# Mutations in a nanobody designed against a Bacteroidales DUF4286 protein

The target was a DUF4286 domain-containing protein from Bacteroidales.

Target sequence: MHLINTSFHAAKPIADAIIGDVRTILMPLMTGSSLFTDIVMAEILVEVDPDCKSFTLQGKADDLNKAMEWFQHEGQEFFNGLHRRYGQNVVYFTTPMRII

Starting nanobody (VHH), numbered sequentially along the chain: QVQLVETGGGLVQAGGSLRLSCAASGNISSIVLMGWFRQAPGKQRELVAAIDLMLITQYADSVKGRFTISRDNTKGSVYLQMNSLKPEDTAVYYCAAMTGPPSPRGWKYWGRGTQVTVSS

Modelled complex:
Amino acid sequence: MHLINTSFHAAKPIADAIIGDVRTILMPLMTGSSLFTDIVMAEILVEVDPDCKSFTLQGKADDLNKAMEWFQHEGQEFFNGLHRRYGQNVVYFTTPMRII
Amino acid sequence: QVQLVETGGGLVQAGGSLRLSCAASGNISSIVLMGWFRQAPGKQRELVAAIDLMLITQYADSVKGRFTISRDNTKGSVYLQMNSLKPEDTAVYYCAAMTGPPSPRGWKYWGRGTQVTVSS
Repeated sequence: MHLINTSFHAAKPIADAIIGDVRTILMPLMTGSSLFTDIVMAEILVEVDPDCKSFTLQGKADDLNKAMEWFQHEGQEFFNGLHRRYGQNVVYFTTPMRII
Repeated sequence: QVQLVETGGGLVQAGGSLRLSCAASGNISSIVLMGWFRQAPGKQRELVAAIDLMLITQYADSVKGRFTISRDNTKGSVYLQMNSLKPEDTAVYYCAAMTGPPSPRGWKYWGRGTQVTVSS
């Protein structure tokens, strides 16, 4: 079983809009894929940069390769949209983990 | 500590192609994001492309469809394939890496840069 974590680090003025996009676009796409279970979004409460808000989106996946392929294709369209709208004001990256 | 070394820059005619390579060494297991930036004379340095551990990519609008970033996780190497080059692509290209804690300003490690010159 794997835990797929996407971290988002955004300038505060745009952070709520990005949270909204994740909730209304990315999470439904992940649910519709049937590749992910236990999908959760959470705010990171430790504030490293006072001008930024940080949050995560996590989902469990049995098949890491299919999850990676999904993020590189279906997920990639979401991330392309994010970069187009906000540019350098958001940083995101996805980390695959094994549940131990 | 992470060290980054770029190769593959040079002079090319408009419409041509180049492939940049970036080798990372040191504590490479701490890297969460790698990317390419460029800086033209008199301009601010800009992100060209970035790639994460799941191979999710980001591209500047000006290079989308022409440039491809890729990553070899086994070698810790990142590549930038640049096709259909234009004179506007002339710049010093820098490899960069982000480690924790990440932020929009958290690009901590940089290579020395490699010159790309596109002649008309």

All structures and outcomes below were predicted by computation, and none was measured in an experiment.

## p.Tyr59Leu

The p.Tyr59Leu mutation was predicted to leave binding essentially unchanged. In CDR2, the Tyr59 backbone had hydrogen-bonded to target His83, whereas Leu59 only grazed that residue. The aromatic ring therefore appeared dispensable, and the starting design remained the current lead.

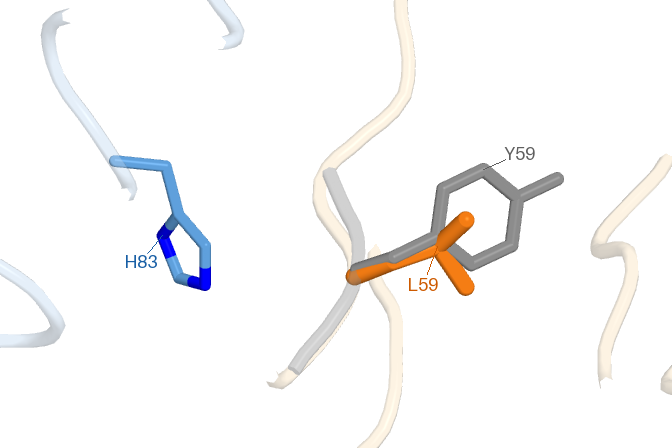
p.Tyr59Leu beside target His83, with the old side chain in gray, the new one in orange and target residues in blue. In every panel, a dashed line is a polar contact in that particular model; the text counts only contacts that most of the models share.

## p.Val32His

The p.Val32His mutation was predicted to strengthen binding. Valine and histidine at this CDR1 position both rested against target Phe93. An imidazole ring can pair favorably with an aromatic ring, although the unchanged contact did not establish a cause. This design became the current lead.

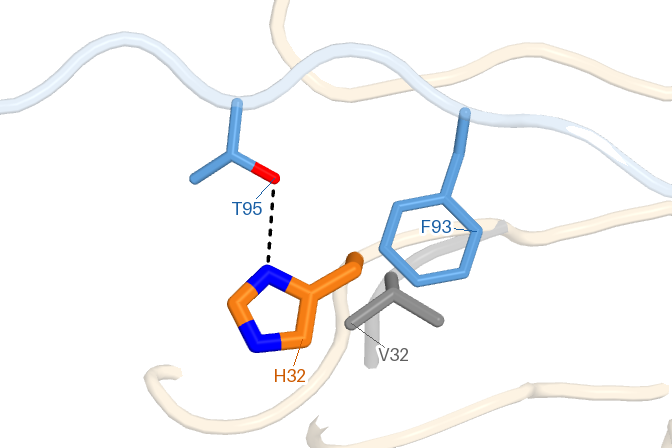
p.Val32His with target Phe93 and Thr95.

## p.His32Val/p.Leu55Asp/p.Pro104Trp

Together, p.His32Val/p.Leu55Asp/p.Pro104Trp were expected to help, and all were carried forward. In CDR3, Trp104 kept the proline's packing against target His9 and Cys52, reached target Val91 and formed a backbone hydrogen bond to target His9. Pro102 meanwhile lost its packing against target His9 and Phe93. The restored Val32 still met target Phe93, and Asp55 in CDR2, like leucine, only brushed target Gln72 and Gln76. Tryptophan's broad surface and a backbone freed from the proline ring were plausible contributors, but its effect was not isolated.

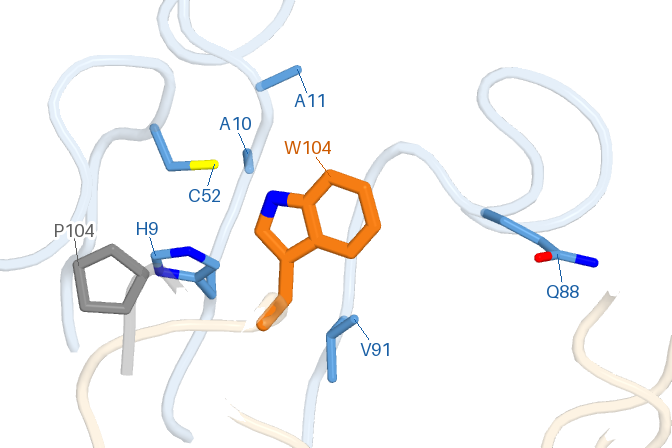
p.Pro104Trp with target His9, Ala10, Ala11, Cys52, Gln88 and Val91, the old binder overlaid on the new pose.

## p.Met54Phe/p.Trp104Ile

The p.Met54Phe/p.Trp104Ile design was predicted to weaken binding greatly and was not retained. Met54 in CDR2 had nestled among target Met68, Phe71, Thr94 and Pro96, while Trp104 had covered target His9, Cys52 and Val91. The variant could not be placed reliably, so its contacts were unknown. A rigid phenyl ring may have fitted poorly where flexible methionine sat, and isoleucine offered less surface than tryptophan.

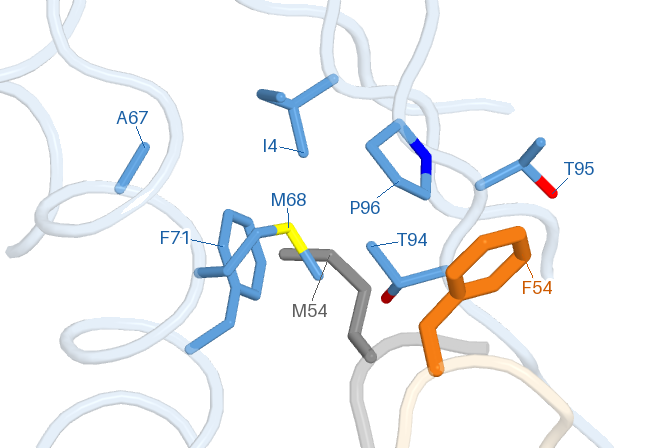
p.Met54Phe with target Ile4, Ala67, Met68, Phe71, Thr94, Thr95 and Pro96.

## p.Ile56Ser/p.Gln58Met/p.Trp104Leu

Much weaker binding was predicted for p.Ile56Ser/p.Gln58Met/p.Trp104Leu, and the current lead stood. In CDR2, Ile56 had lain against target Phe71 and Phe79, and Gln58 had hydrogen-bonded to the backbone of target Tyr92. No dependable complex emerged. Serine would leave the aromatic patch poorly covered, methionine lacks glutamine's amide, and leucine would fill less of the CDR3 site around target His9.

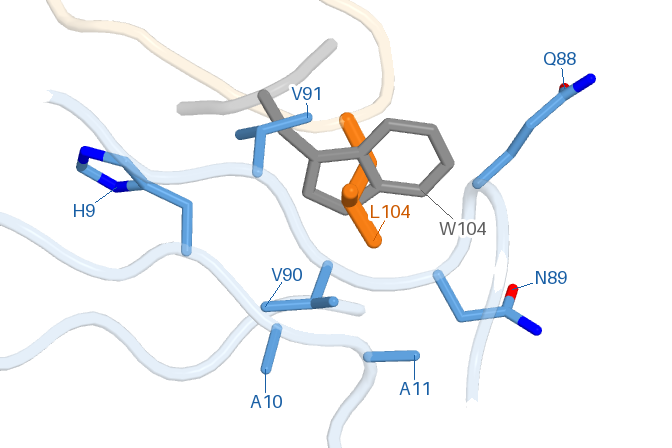
p.Trp104Leu with target His9, Ala10, Ala11 and Gln88 through Val91.

## p.Asp52Glu/p.Gly100Asp/p.Ser103Asn

The p.Asp52Glu/p.Gly100Asp/p.Ser103Asn combination was expected to hurt severely and was discarded. Asp52 in CDR2 had packed against target Phe93 and hydrogen-bonded to the backbone of target Thr94. In CDR3, Gly100 had lacked a stable partner and Ser103 had skimmed target His9. The new binding mode was unresolved, but glutamate's extra length may have misplaced the carboxylate, or the loss of glycine may have strained the loop.

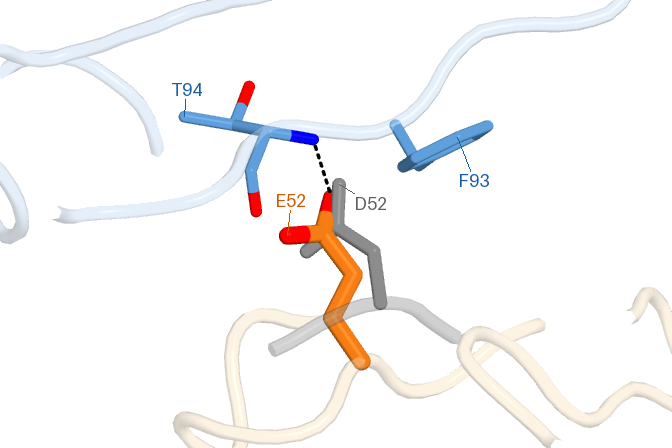
p.Asp52Glu with target Phe93 and Thr94.

## p.Leu33Phe/p.Tyr59Phe/p.Gly100Arg

With p.Leu33Phe/p.Tyr59Phe/p.Gly100Arg, binding was predicted to weaken sharply, leaving the current lead in place. Leu33 in CDR1 had contacted target Phe93, and the variant had no trustworthy orientation. Because position 59 had bonded to target His83 through its backbone and had tolerated leucine, crowding at position 33 or distortion of CDR3 by Arg100 seemed the likelier explanation.

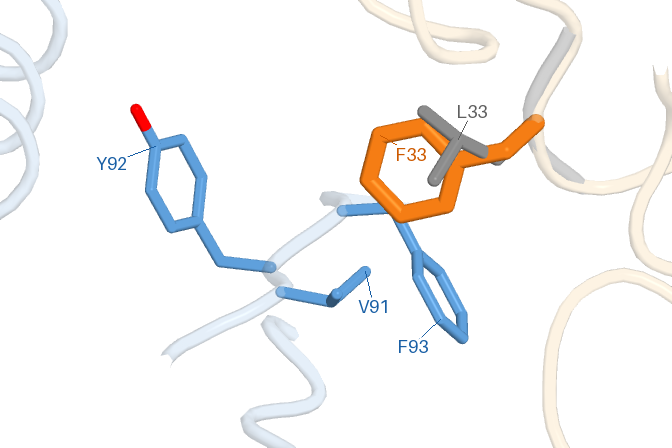
p.Leu33Phe with target Val91, Tyr92 and Phe93, the variant overlaid on the earlier pose.

## p.Asp52Pro/p.Thr57Ile/p.Ser103Phe

The p.Asp52Pro/p.Thr57Ile/p.Ser103Phe design was predicted to weaken binding markedly and was dropped. Its placement was uncertain, but proline and isoleucine could not reproduce the side-chain hydrogen bonds of Asp52 to the target Thr94 backbone and of Thr57, also in CDR2, to target Gln76. Phe103 also added bulk where serine had lightly touched target His9.

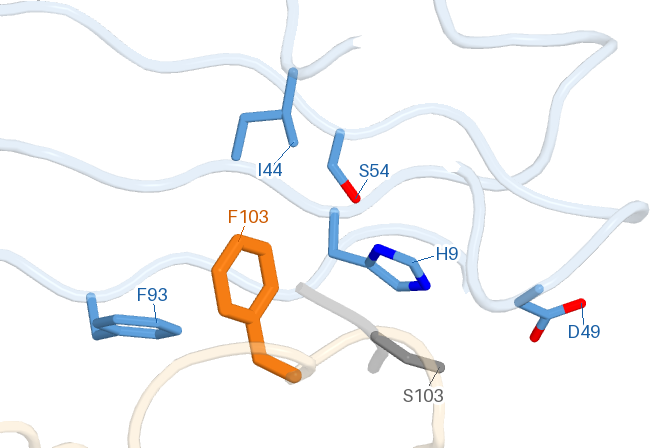
p.Ser103Phe with target His9, Ile44, Asp49, Ser54 and Phe93, the variant overlaid on the earlier pose.

## p.Tyr59Thr/p.Trp107Lys/p.Lys108Asn

Stronger binding was predicted for p.Tyr59Thr/p.Trp107Lys/p.Lys108Asn, which became the current lead. Thr59 made only glancing contact with target His83 in place of the backbone hydrogen bond, and CDR3 positions 107 and 108 had no persistent target contact before or after. Elsewhere, Pro102 gained a backbone hydrogen bond to target Ser7 and packing against target Thr95, while Trp104 reached target Ile44. The benefit may thus have been indirect, through a repositioned CDR3.

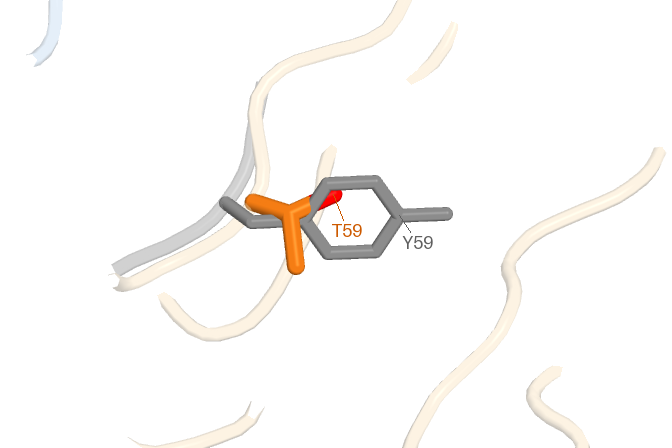
p.Tyr59Thr, with no target residue near enough to be drawn.

## p.Asp52Trp/p.Asp55Gly/p.Arg105Phe

The p.Asp52Trp/p.Asp55Gly/p.Arg105Phe mutations were expected to hurt greatly and were not kept. Asp52 had fitted against target Phe93 and Thr94, Asp55 had been peripheral, and Arg105 in CDR3 had engaged target His9 through packing and a backbone hydrogen bond. No credible complex was obtained. Replacing the small, hydrogen-bonded Asp52 with a bulky indole was one plausible cause.

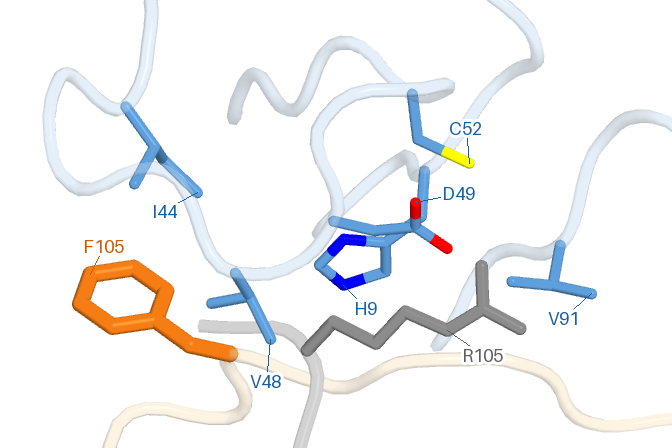
p.Arg105Phe with target His9, Ile44, Val48, Asp49, Cys52 and Val91.

## p.Leu53Val/p.Thr57Leu/p.Gln58Leu

For p.Leu53Val/p.Thr57Leu/p.Gln58Leu, predicted binding was far weaker, so the current lead was unchanged. Leu53 in CDR2 had only skirted target Met68 and Thr94 through Pro96, whereas Thr57 and Gln58 had hydrogen-bonded to target Gln76 and the target Tyr92 backbone, respectively. The new contacts could not be assigned, but leucine side chains cannot form such bonds, suggesting that this stretch needed polar groups.

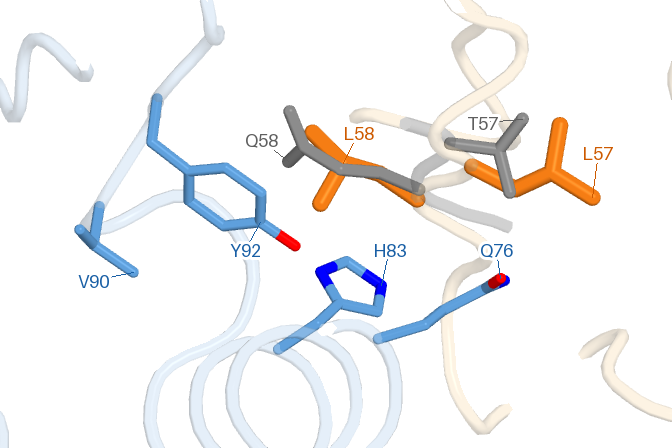
p.Thr57Leu/p.Gln58Leu with target Gln76, His83, Val90 and Tyr92.

## p.Asp55Ser/p.Pro102Leu

The p.Asp55Ser/p.Pro102Leu pair was predicted to weaken binding and was set aside. Ser55, like aspartate, stayed at the fringe of target Gln72 and Gln76. Leu102 preserved the backbone hydrogen bond to target Ser7 but packed against target Asn5 and Met97 instead of Thr95, and Trp104 moved from target Ile44 to Val48. Proline's rigidity may have held CDR3 in a more favorable shape, although a contribution from position 55 could not be excluded.

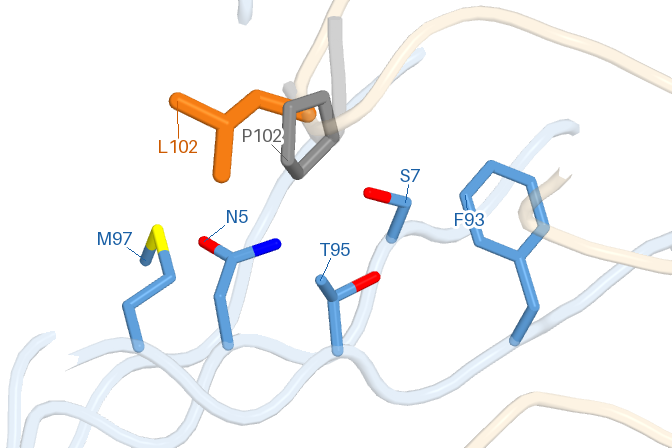
p.Pro102Leu with target Asn5, Ser7, Phe93, Thr95 and Met97.

## p.Val32Phe/p.Asp52Ser/p.Arg105Thr

A large loss of binding was predicted for p.Val32Phe/p.Asp52Ser/p.Arg105Thr, which was not carried forward. Val32 and Asp52 had both adjoined target Phe93, and Arg105 had lain against target His9. The variant found no well-defined position. Serine may have been too short to reach the target Thr94 backbone, while the earlier result with His32 argued against a general intolerance of rings at position 32.

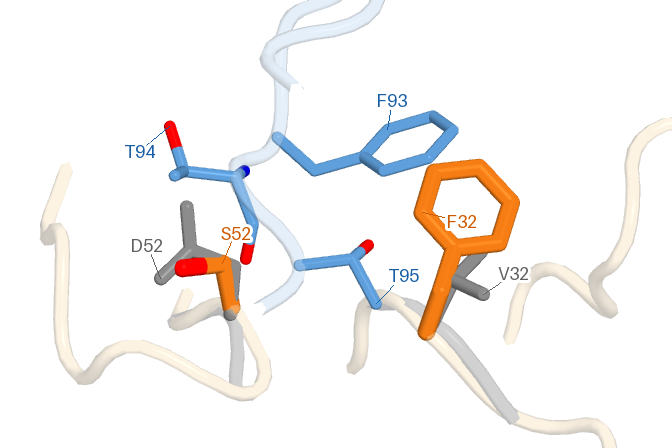
p.Val32Phe/p.Asp52Ser with target Phe93, Thr94 and Thr95, the variant overlaid on the earlier pose.

## p.Asp52Val/p.Ile56Leu

The p.Asp52Val/p.Ile56Leu design was expected to hurt severely, and the current lead was retained. No reliable geometry was available. Valine could not replace the hydrogen bond from Asp52 to the target Thr94 backbone, and leucine's different branching may have disturbed the fit of Ile56 against target Phe71, Phe79 and Thr94.

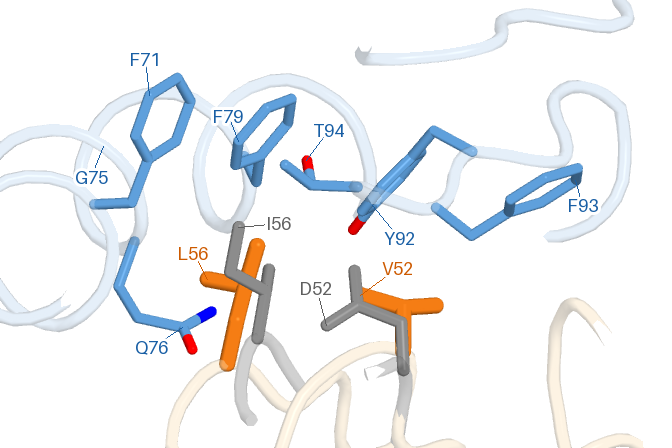
p.Asp52Val/p.Ile56Leu with target Phe71, Gly75, Gln76, Phe79 and Tyr92 through Thr94, the variant overlaid on the earlier pose.

## p.Leu33Arg/p.Arg105Ile

The p.Leu33Arg/p.Arg105Ile pair was predicted to strengthen binding, and this design became the current lead. Arg33 kept leucine's contact with target Phe93, extended to target Val91 and hydrogen-bonded to the target Tyr92 backbone. Its aliphatic stem and polar tip appeared suited to a strand offering both hydrophobic side chains and an accessible backbone. Ile105 packed against target Asp49, giving up arginine's contacts with target His9.

CDR2 also adjusted. Ile56 gained packing against target Tyr92, the Thr57 backbone bonded to that residue, and Gln58 exchanged its hydrogen bond to the target Tyr92 backbone for one to target His83. Trp104 lost its packing against target Ile44. Neither mutation was tested alone.

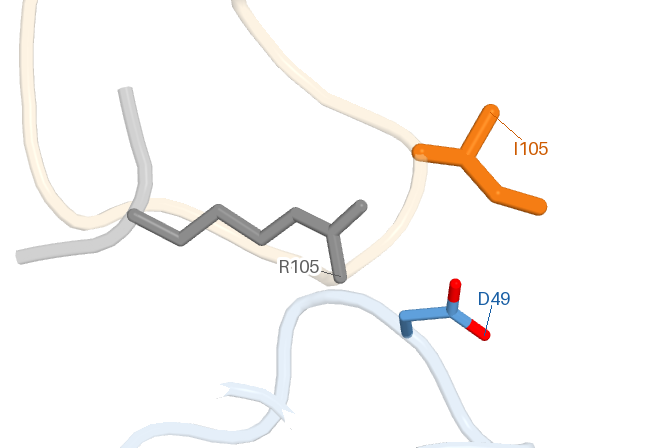
p.Arg105Ile with target Asp49, the old binder overlaid on the new pose.

## p.Arg33Met/p.Leu53Phe/p.Thr57Ser

With p.Arg33Met/p.Leu53Phe/p.Thr57Ser, binding was predicted to weaken greatly, and the design was discarded. Its contacts could not be modelled with confidence. Methionine lacked the donor groups with which Arg33 had bonded to the target Tyr92 backbone, and Phe53 may have crowded target Met68 and Thr94 through Pro96. Ser57 kept a hydroxyl that could reach target Gln76 but lost threonine's branching.

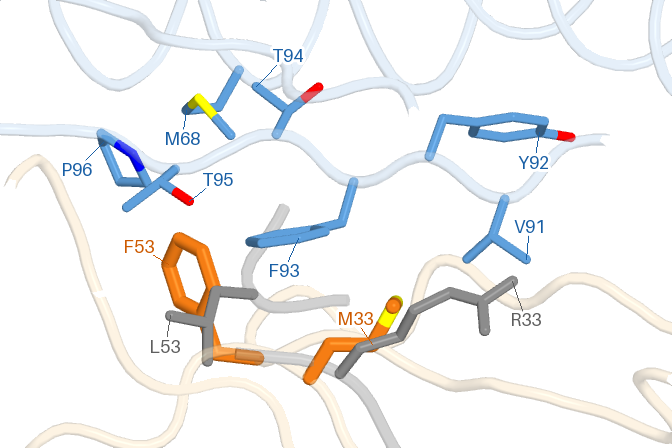
p.Arg33Met/p.Leu53Phe with target Met68 and Val91 through Pro96.

## p.Arg33Thr/p.Thr59Tyr/p.Pro101Thr

The p.Arg33Thr/p.Thr59Tyr/p.Pro101Thr combination was expected to hurt greatly and was not adopted. Thr33 scarcely reached target Phe93 and lost the contacts with target Val91 and Tyr92. Tyr59 lacked the backbone hydrogen bond to target His83 that Thr59 made in the current lead. Ile56 and Thr57 lost their hold on target Tyr92, as did Gln58 on the target Gly87 backbone. In CDR3, Thr101 newly brushed target Ser7 and Phe93, and Pro102 met target Asn5, apparently too little to offset the loosening along the strand.

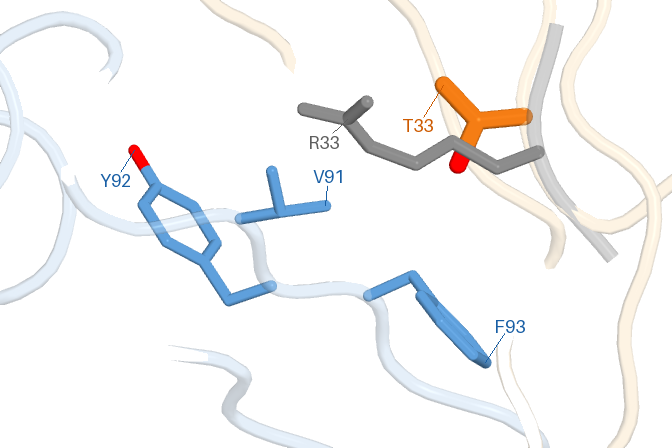
p.Arg33Thr with target Val91, Tyr92 and Phe93.

## p.Arg33Phe/p.Trp104Tyr

For p.Arg33Phe/p.Trp104Tyr, predicted binding fell steeply, and the current lead stood. Phe33 still covered target Val91 and Phe93, but neither it nor the Thr57 backbone hydrogen-bonded to target Tyr92. Tyr104 settled against target Val46 and Val48, whereas Trp104 had by then only grazed target His9. Hydrophobic packing seemingly could not replace the polar contacts, though the CDR3 mutation may have shared the cost.

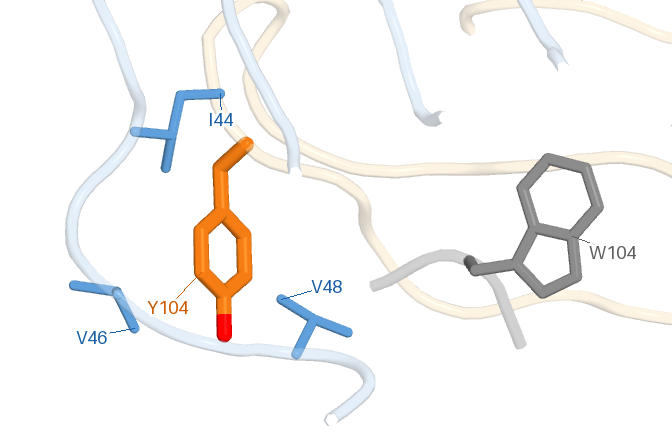
p.Trp104Tyr with target Ile44, Val46 and Val48, the old binder overlaid on the new pose.

## p.Asp52Asn/p.Pro102Glu

The p.Asp52Asn/p.Pro102Glu design was predicted to weaken binding sharply and was not retained. No convincing arrangement on the target emerged. Asparagine matched aspartate in size but lacked its charge, and may have accepted the hydrogen bond from the target Thr94 backbone less well. Pro102 no longer had a consistent target contact, so any harm from glutamate might have arisen from loop flexibility or added charge.

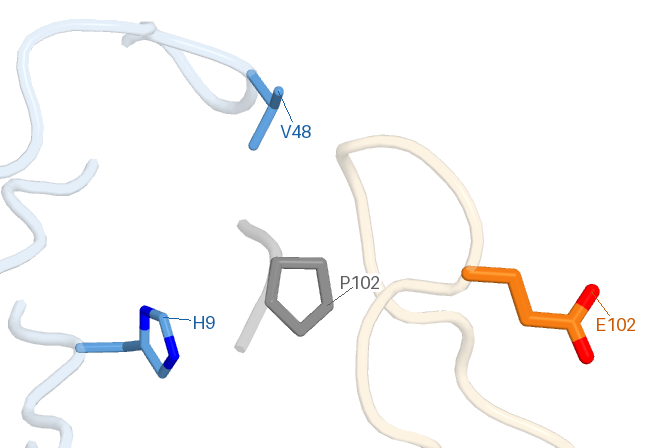
p.Pro102Glu with target His9 and Val48, the variant overlaid on the earlier pose.

## Final design

The best design overall was the lead established by p.Leu33Arg/p.Arg105Ile. Relative to the start, it carried p.Leu33Arg/p.Leu55Asp/p.Tyr59Thr/p.Pro104Trp/p.Arg105Ile/p.Trp107Lys/p.Lys108Asn and was predicted to bind far more strongly, through a confidently modelled interface.

Final sequence: QVQLVETGGGLVQAGGSLRLSCAASGNISSIVRMGWFRQAPGKQRELVAAIDLMDITQTADSVKGRFTISRDNTKGSVYLQMNSLKPEDTAVYYCAAMTGPPSWIGKNYWGRGTQVTVSS

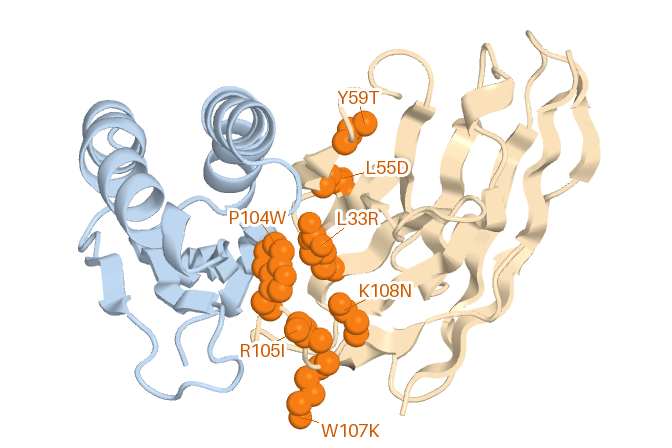
The final complex, with the target in pale blue, the binder in pale orange and side chains that differ from the start as orange spheres.

## What the predictions favored

The predictions favored a binder that covered the target strand from Val90 to Pro96 while hydrogen-bonding to its backbone. Binder Val32, Arg33, Asp52 and Met98 surrounded target Phe93. A long hydrogen-bond donor suited position 33, and a short carboxylate suited position 52. On the hydrophobic side, flexible Met54 lay against target Met68, Phe71 and Pro96, and branched Ile56 against target Phe71, Phe79 and Tyr92. Polar Thr57 engaged target Gln76, while Gln58 bonded to target His83 and the backbones of target Gly87 and Val90.

There was more latitude at positions 32 and 59, and the latter bonded through its backbone. In CDR3, the favored residues included Pro102, Trp104 and Ile105, but their contacts shifted between leads, so loop shape may have mattered more than any particular pairing.

The predictions disfavored every design that replaced Asp52, Met54, Ile56, Thr57 or Gln58, and every one that removed Arg33 or Trp104 once present. Those mutations always came with others, so individual requirements remained inferences. The changes most consistently worth avoiding were substituting Asp52, even conservatively, and trading the hydrogen-bonding side chains at positions 33, 57 and 58 for purely hydrophobic ones.